The site on this YkgJ family cysteine cluster protein from Bacillota posed a problem of mixed chemistry. Aromatic side chains lay among acidic loops and a helix bearing both kinds of charge, so a binder had to cover nonpolar surface without stranding charged groups. Every complex here was predicted, and every effect on binding was computed rather than measured.

Target sequence: MDYKKIYKLAYDYMDNSIIDGDCGELCNYHCCRDFDSDGEKLGIYLMPYEYESMLRNSRFLEGVKVEKHSSKDYFISKKIKFLHYIFCGVESKCLREYRPIQCRTYPFEPHLEDDTLSLVVEKDQVHDCPLLSDTSKWREEFVRGIYMGWKELITIPKVYEFVVYESRRRVLERNISLILSDFSNDFIKRL

Starting nanobody: QVQLVESGGGSAQPGGSLRLSCAVSGSTSNIDAAGWFRQAPGKQRELVARIQPVEDTINYADSVKGRFTISRDNGWNTVYLQSNSLKPEDSAVYYCNVNRGPTRRRPPKNYWGQGTQVTVSS

Numbering ran sequentially along each chain, not by an antibody scheme. Every change was made to the template, meaning the best design so far.

The first design combined R105F and P107F in CDR3. R105 had hydrogen-bonded to the backbone of target C31 and G43, while P107 rested against target Y85. Toward the target, this variant was the weaker predicted binder. It could not be placed reliably; the aromatic rings may have been too bulky here.

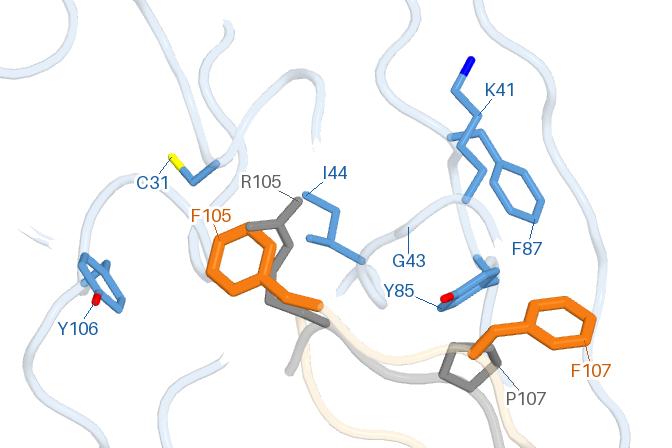
R105F and P107F near target C31, G43 and Y85, with old side chains gray, new ones orange and target residues blue. Each close-up shows one of several predicted models, with close polar atoms joined by dashes; the text goes by what most predictions agree on, which may be fewer bonds.

S29A and D32V altered CDR1, where S29 had hydrogen-bonded to target D124, and D32 had met target F75 and formed a salt bridge with R169. All told, the variant was predicted to bind more weakly. Its pose was uncertain, but neither new side chain could have supplied those polar bonds.

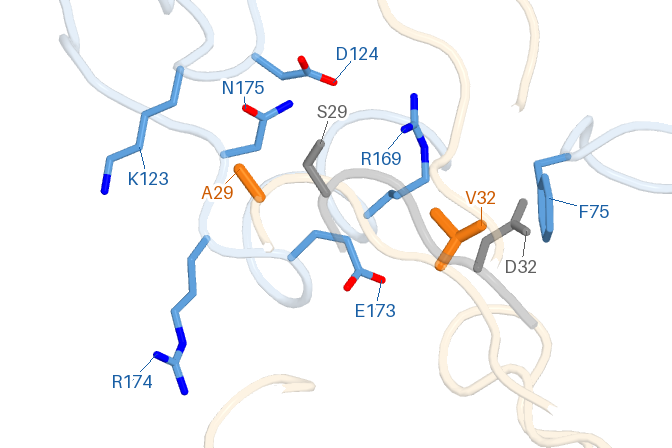
S29A and D32V with target F75, D124 and R169.

G101D and P102W came next, in CDR3. G101 had grazed target R169, and P102 had lain against target Y45 and I76. Benchmarked against the template, the variant ranked far lower for predicted binding. No dependable complex emerged, leaving crowding and altered loop shape as possible causes.

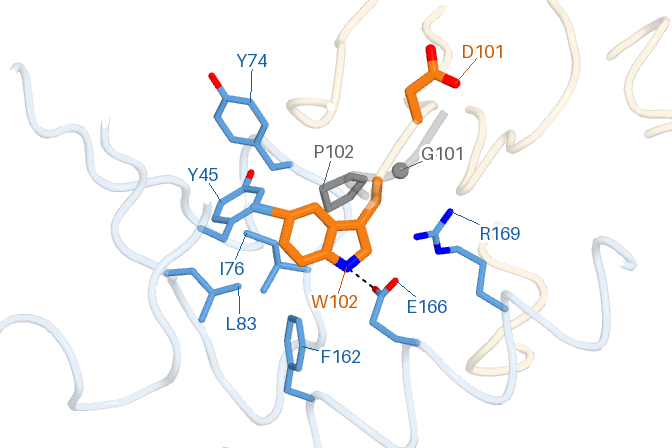
G101D and P102W with target Y45, I76 and R169.

G101F was paired with R104P, replacing an arginine that touched target Y106, bonded to the Q102 backbone and formed a salt bridge with E109. The result was a much weaker predicted binder, with no trustworthy pose. Proline could not have made the arginine's bonds, and both changes probably restricted the loop.

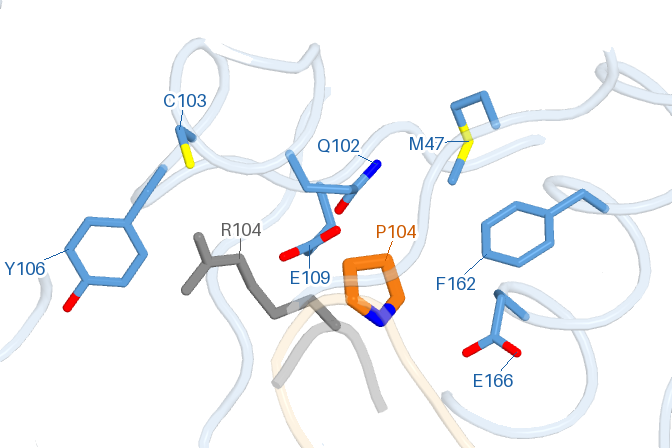
R104P with target Q102, Y106 and E109.

S29L and V54H replaced the serine bonded to target D124 and a CDR2 valine nestled among target Y165, R169 and L172. Overall, modelled binding weakened. The binder's placement was unresolved, though leucine beside an acid and histidine on a largely nonpolar patch both seemed poor matches.

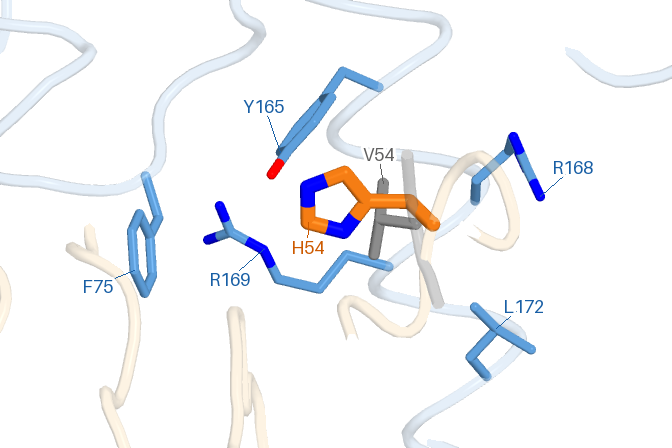
V54H, laid onto the earlier design's pose, with target Y165, R169 and L172.

S29R and R105G again changed the partner of target D124, along with the arginine that reached target C31, L42 and G43. Against the template, the variant ranked higher for predicted binding and took its place. R29 formed a salt bridge with D124, while G105 bonded backbone to backbone with G43 and kept the main-chain bond to target Y85. Charge pairing and a closer backbone fit could each have helped.

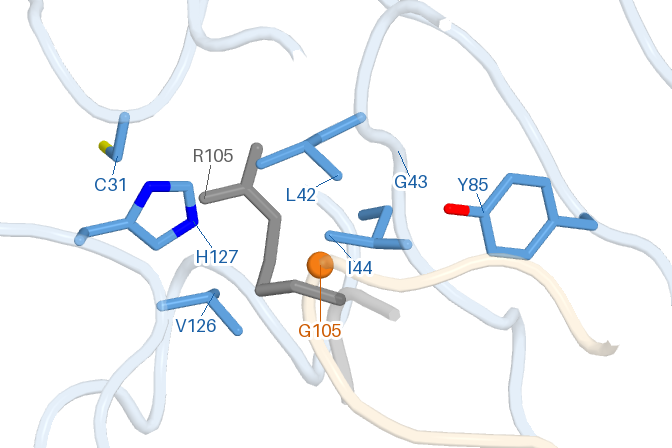
R105G with target L42, G43 and Y85.

I31N and G105R were built into this new template, whose I31 only brushed target E173 and whose G105 bonded to target G43 and Y85. The variant was a far weaker predicted binder and lacked a credible pose. The starting design had accommodated R105, so I31N may have shared responsibility.

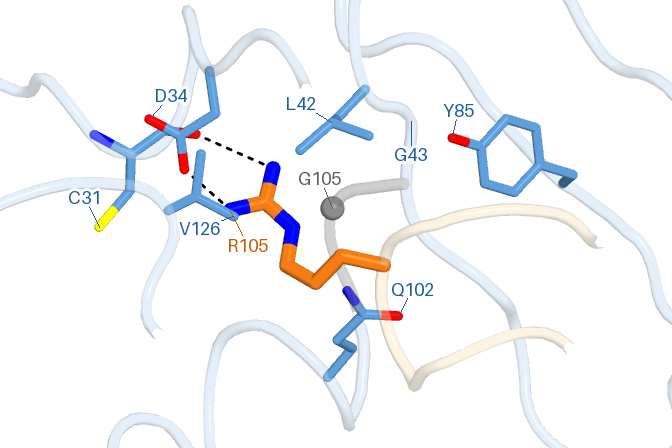
G105R with target C31, G43 and Y85.

V54L and G105I enlarged the valine against target Y165, R168, R169 and L172 and the glycine bonded to target G43. On balance, binding was predicted to be much weaker. L54 kept the valine's partners, and I105 touched target L42, I44 and V126, but the backbone bond to G43 disappeared. Added nonpolar contact apparently did not make up for disturbing the loop.

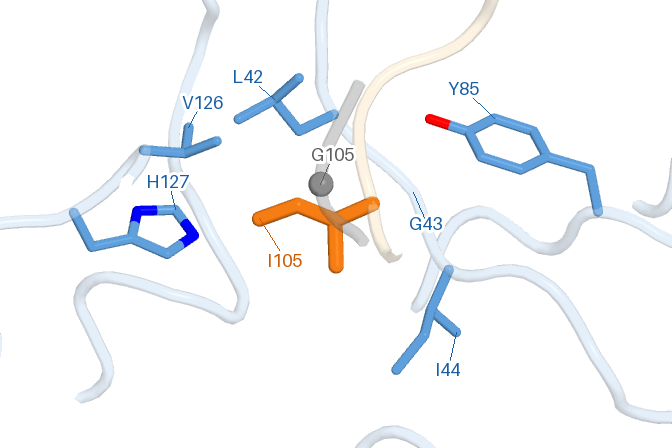
G105I with target L42, G43, I44 and V126.

N30Y and E55L followed. N30 had touched target R169 and bonded through its backbone to E173; E55, in CDR2, had contacted target K78 and Y165. Measured against the template in the predictions, the variant ranked higher and replaced it. Y30 extended hydrogen bonds to target E122, N175 and the D124 backbone, while L55 remained against Y165. The wider polar network or the nonpolar partner for that ring may have been responsible.

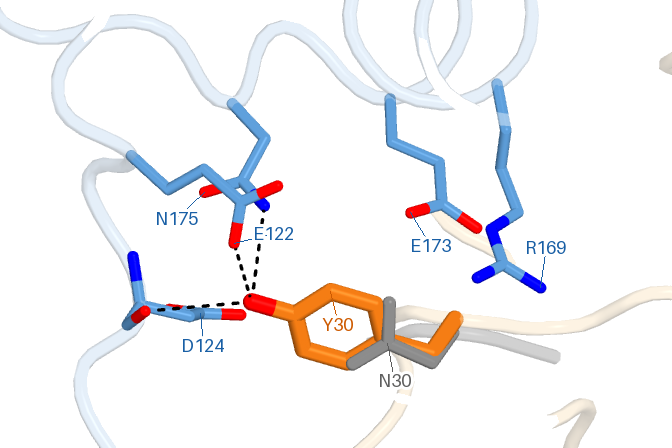
N30Y with target E122, D124, R169, E173 and N175.

P102S and Y111W changed two CDR3 residues. P102 now sat against target Y74, I76 and L83, whereas Y111 had no lasting contact. This variant was the weaker predicted binder. S102 hydrogen-bonded to target H69 and touched Y85, W111 stayed unengaged, and binder Y30 lost its bond to target E122. The small serine probably covered the nonpolar patch less well.

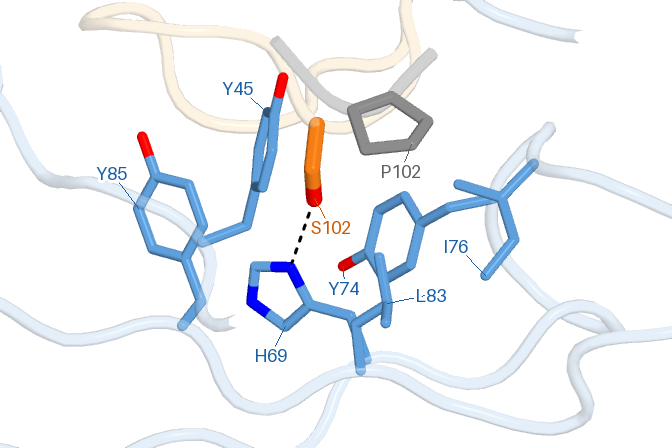
P102S with target H69, Y74, I76, L83 and Y85.

Y30P and P102R replaced the tyrosine reaching target E122, D124 and N175 and the proline against target Y74, I76 and L83. All told, the variant was predicted to bind far more strongly, and it became the template. R102 lay along target Y45 and F162 and formed a salt bridge with E166, despite the nearby positive charge of R169. P30 settled against target R169 and E173, and binder R29 and R100 gained salt bridges to target E173 and D38, respectively. Better charge pairing plausibly outweighed the lost tyrosine bonds, although neither change was tested alone.

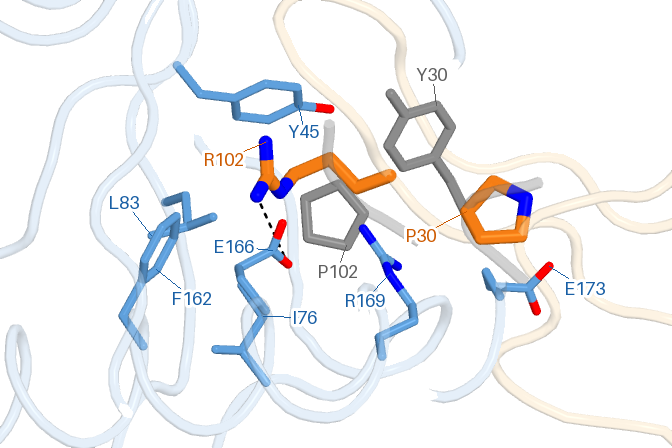
Y30P and P102R with target Y45, F162, E166, R169 and E173.

V54P and R104Q altered the valine on the target's Y165–L172 patch and the arginine against target Q102 and Y106. Set beside the template, the variant ranked far lower for predicted binding. No reliable pose was found; proline may have distorted CDR2, and glutamine lacked arginine's reach and charge.

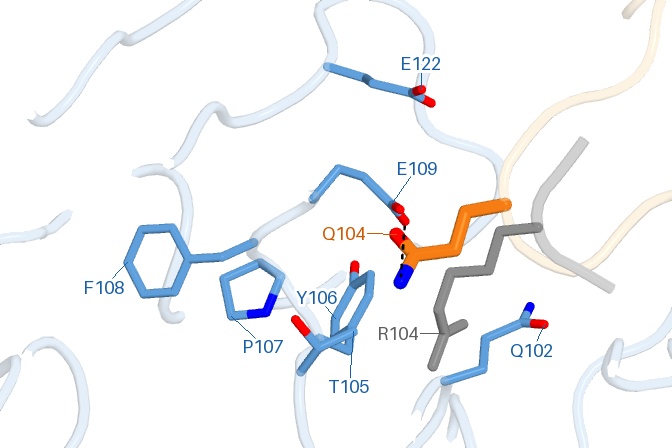
R104Q with target Q102, Y106 and E109.

R100M and G101D replaced the arginine paired with target D38 and the glycine skimming target R169. The design was a much weaker predicted binder. D101 contacted R169 and hydrogen-bonded to target Y165, but M100 found no steady partner, and binder R29 lost its salt bridge to target E173. The lost charge pairs probably outweighed the local gain.

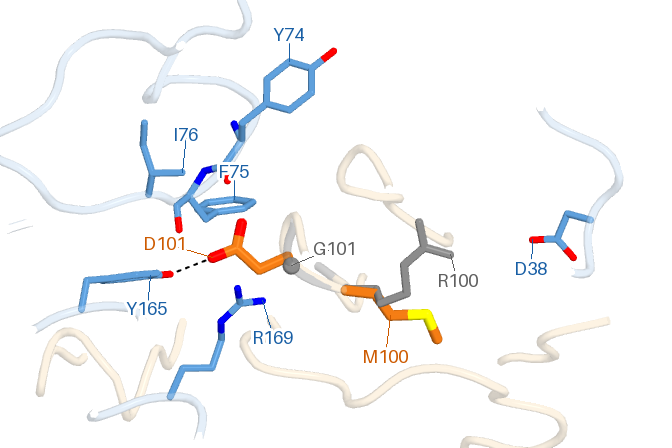
R100M and G101D with target D38, Y165 and R169.

I31Y and P53I changed a CDR1 residue whose backbone bonded to target E173 and a CDR2 residue at the fringe of target L172. Taken together, they were predicted to weaken binding greatly. Y31 made no persistent contact, I53 remained peripheral, and binder P30, D32 and V54 each lost contact with part of the target helix. The original residues may have been holding their loops in shape.

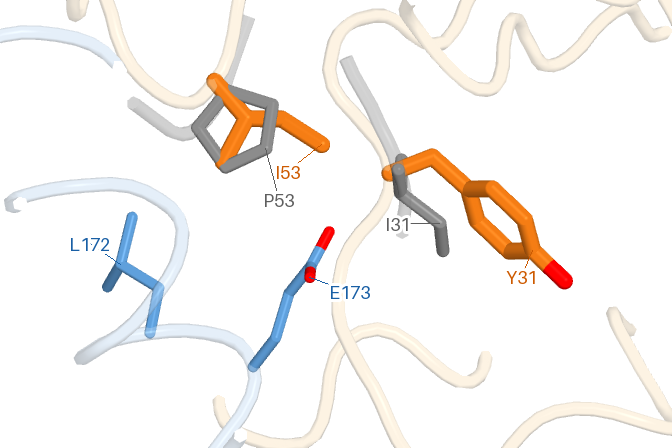
I31Y and P53I with target L172 and E173.

P30G and R104G removed side chains lying against target R169 and E173, and Q102 and Y106, respectively. Compared with the template, the variant ranked lower for predicted binding. Both glycines were left with marginal contact, and binder R29 switched from target E173 to D124. Lost surface and added flexibility were likely costs.

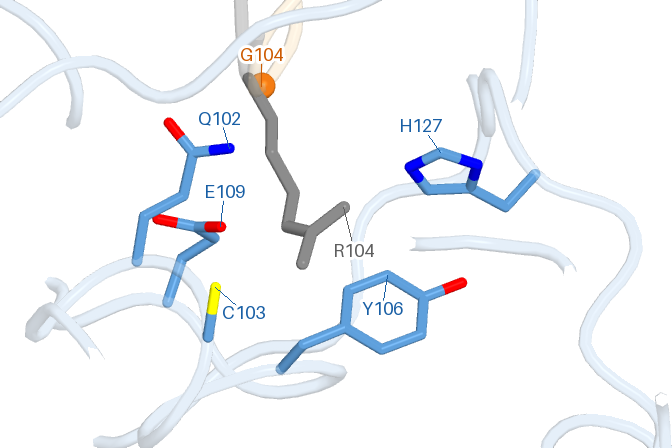
R104G with target Q102, Y106 and E109.

P108A and N110I lay late in CDR3, where P108 met target Y74 and N110 just reached target D73. The variant was a far weaker predicted binder. Its pose was too uncertain to explain why, though the proline may have braced the loop.

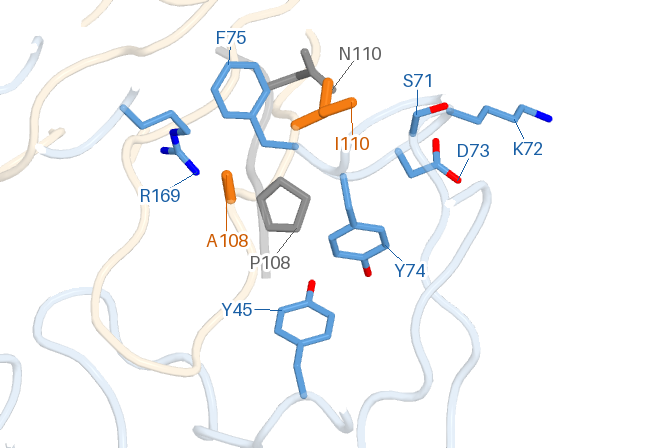
P108A and N110I with target D73 and Y74.

The best design overall was therefore the one that introduced Y30P and P102R. It carried S29R, N30P, E55L, P102R and R105G relative to the start, had a confidently modelled interface and ranked far higher for predicted binding.

Final nanobody: QVQLVESGGGSAQPGGSLRLSCAVSGSTRPIDAAGWFRQAPGKQRELVARIQPVLDTINYADSVKGRFTISRDNGWNTVYLQSNSLKPEDSAVYYCNVNRGRTRGRPPKNYWGQGTQVTVSS

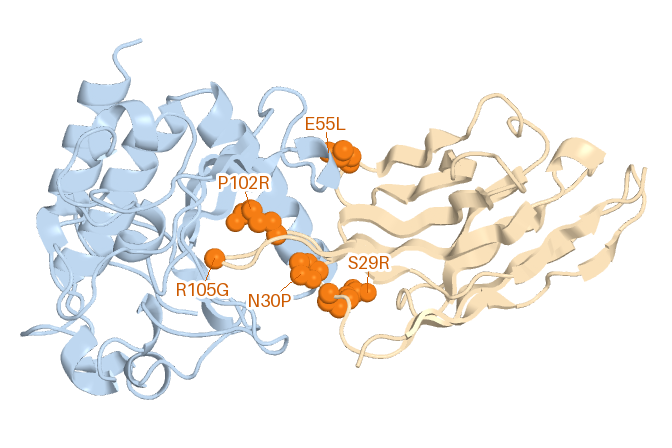
The final complex, with the target pale blue, the binder pale orange and side chains differing from the start as orange spheres.

The predictions favored a binder that met the target's acids with positive charge: R29 at E173, R102 at E166, and R100, R106 and K109 around D36 and D38. Binder D32 supplied the opposite pairing with target R169. Long arginines also suited the aromatic surfaces, with R102 against target Y45 and F162 and R104 against Y106. Compact nonpolar residues covered the rest, with binder P30, V54 and L55 along the target helix and P107 and P108 against target Y85 and Y74. Glycine at binder position 105 allowed backbone bonding to target G43.

The predictions disfavored designs that removed D32, R100 or R104, put bulk at 101 or 105, or replaced I31, V54 or the prolines at 107 and 108. Because changes always came in pairs, these preferences remained inferences about individual positions.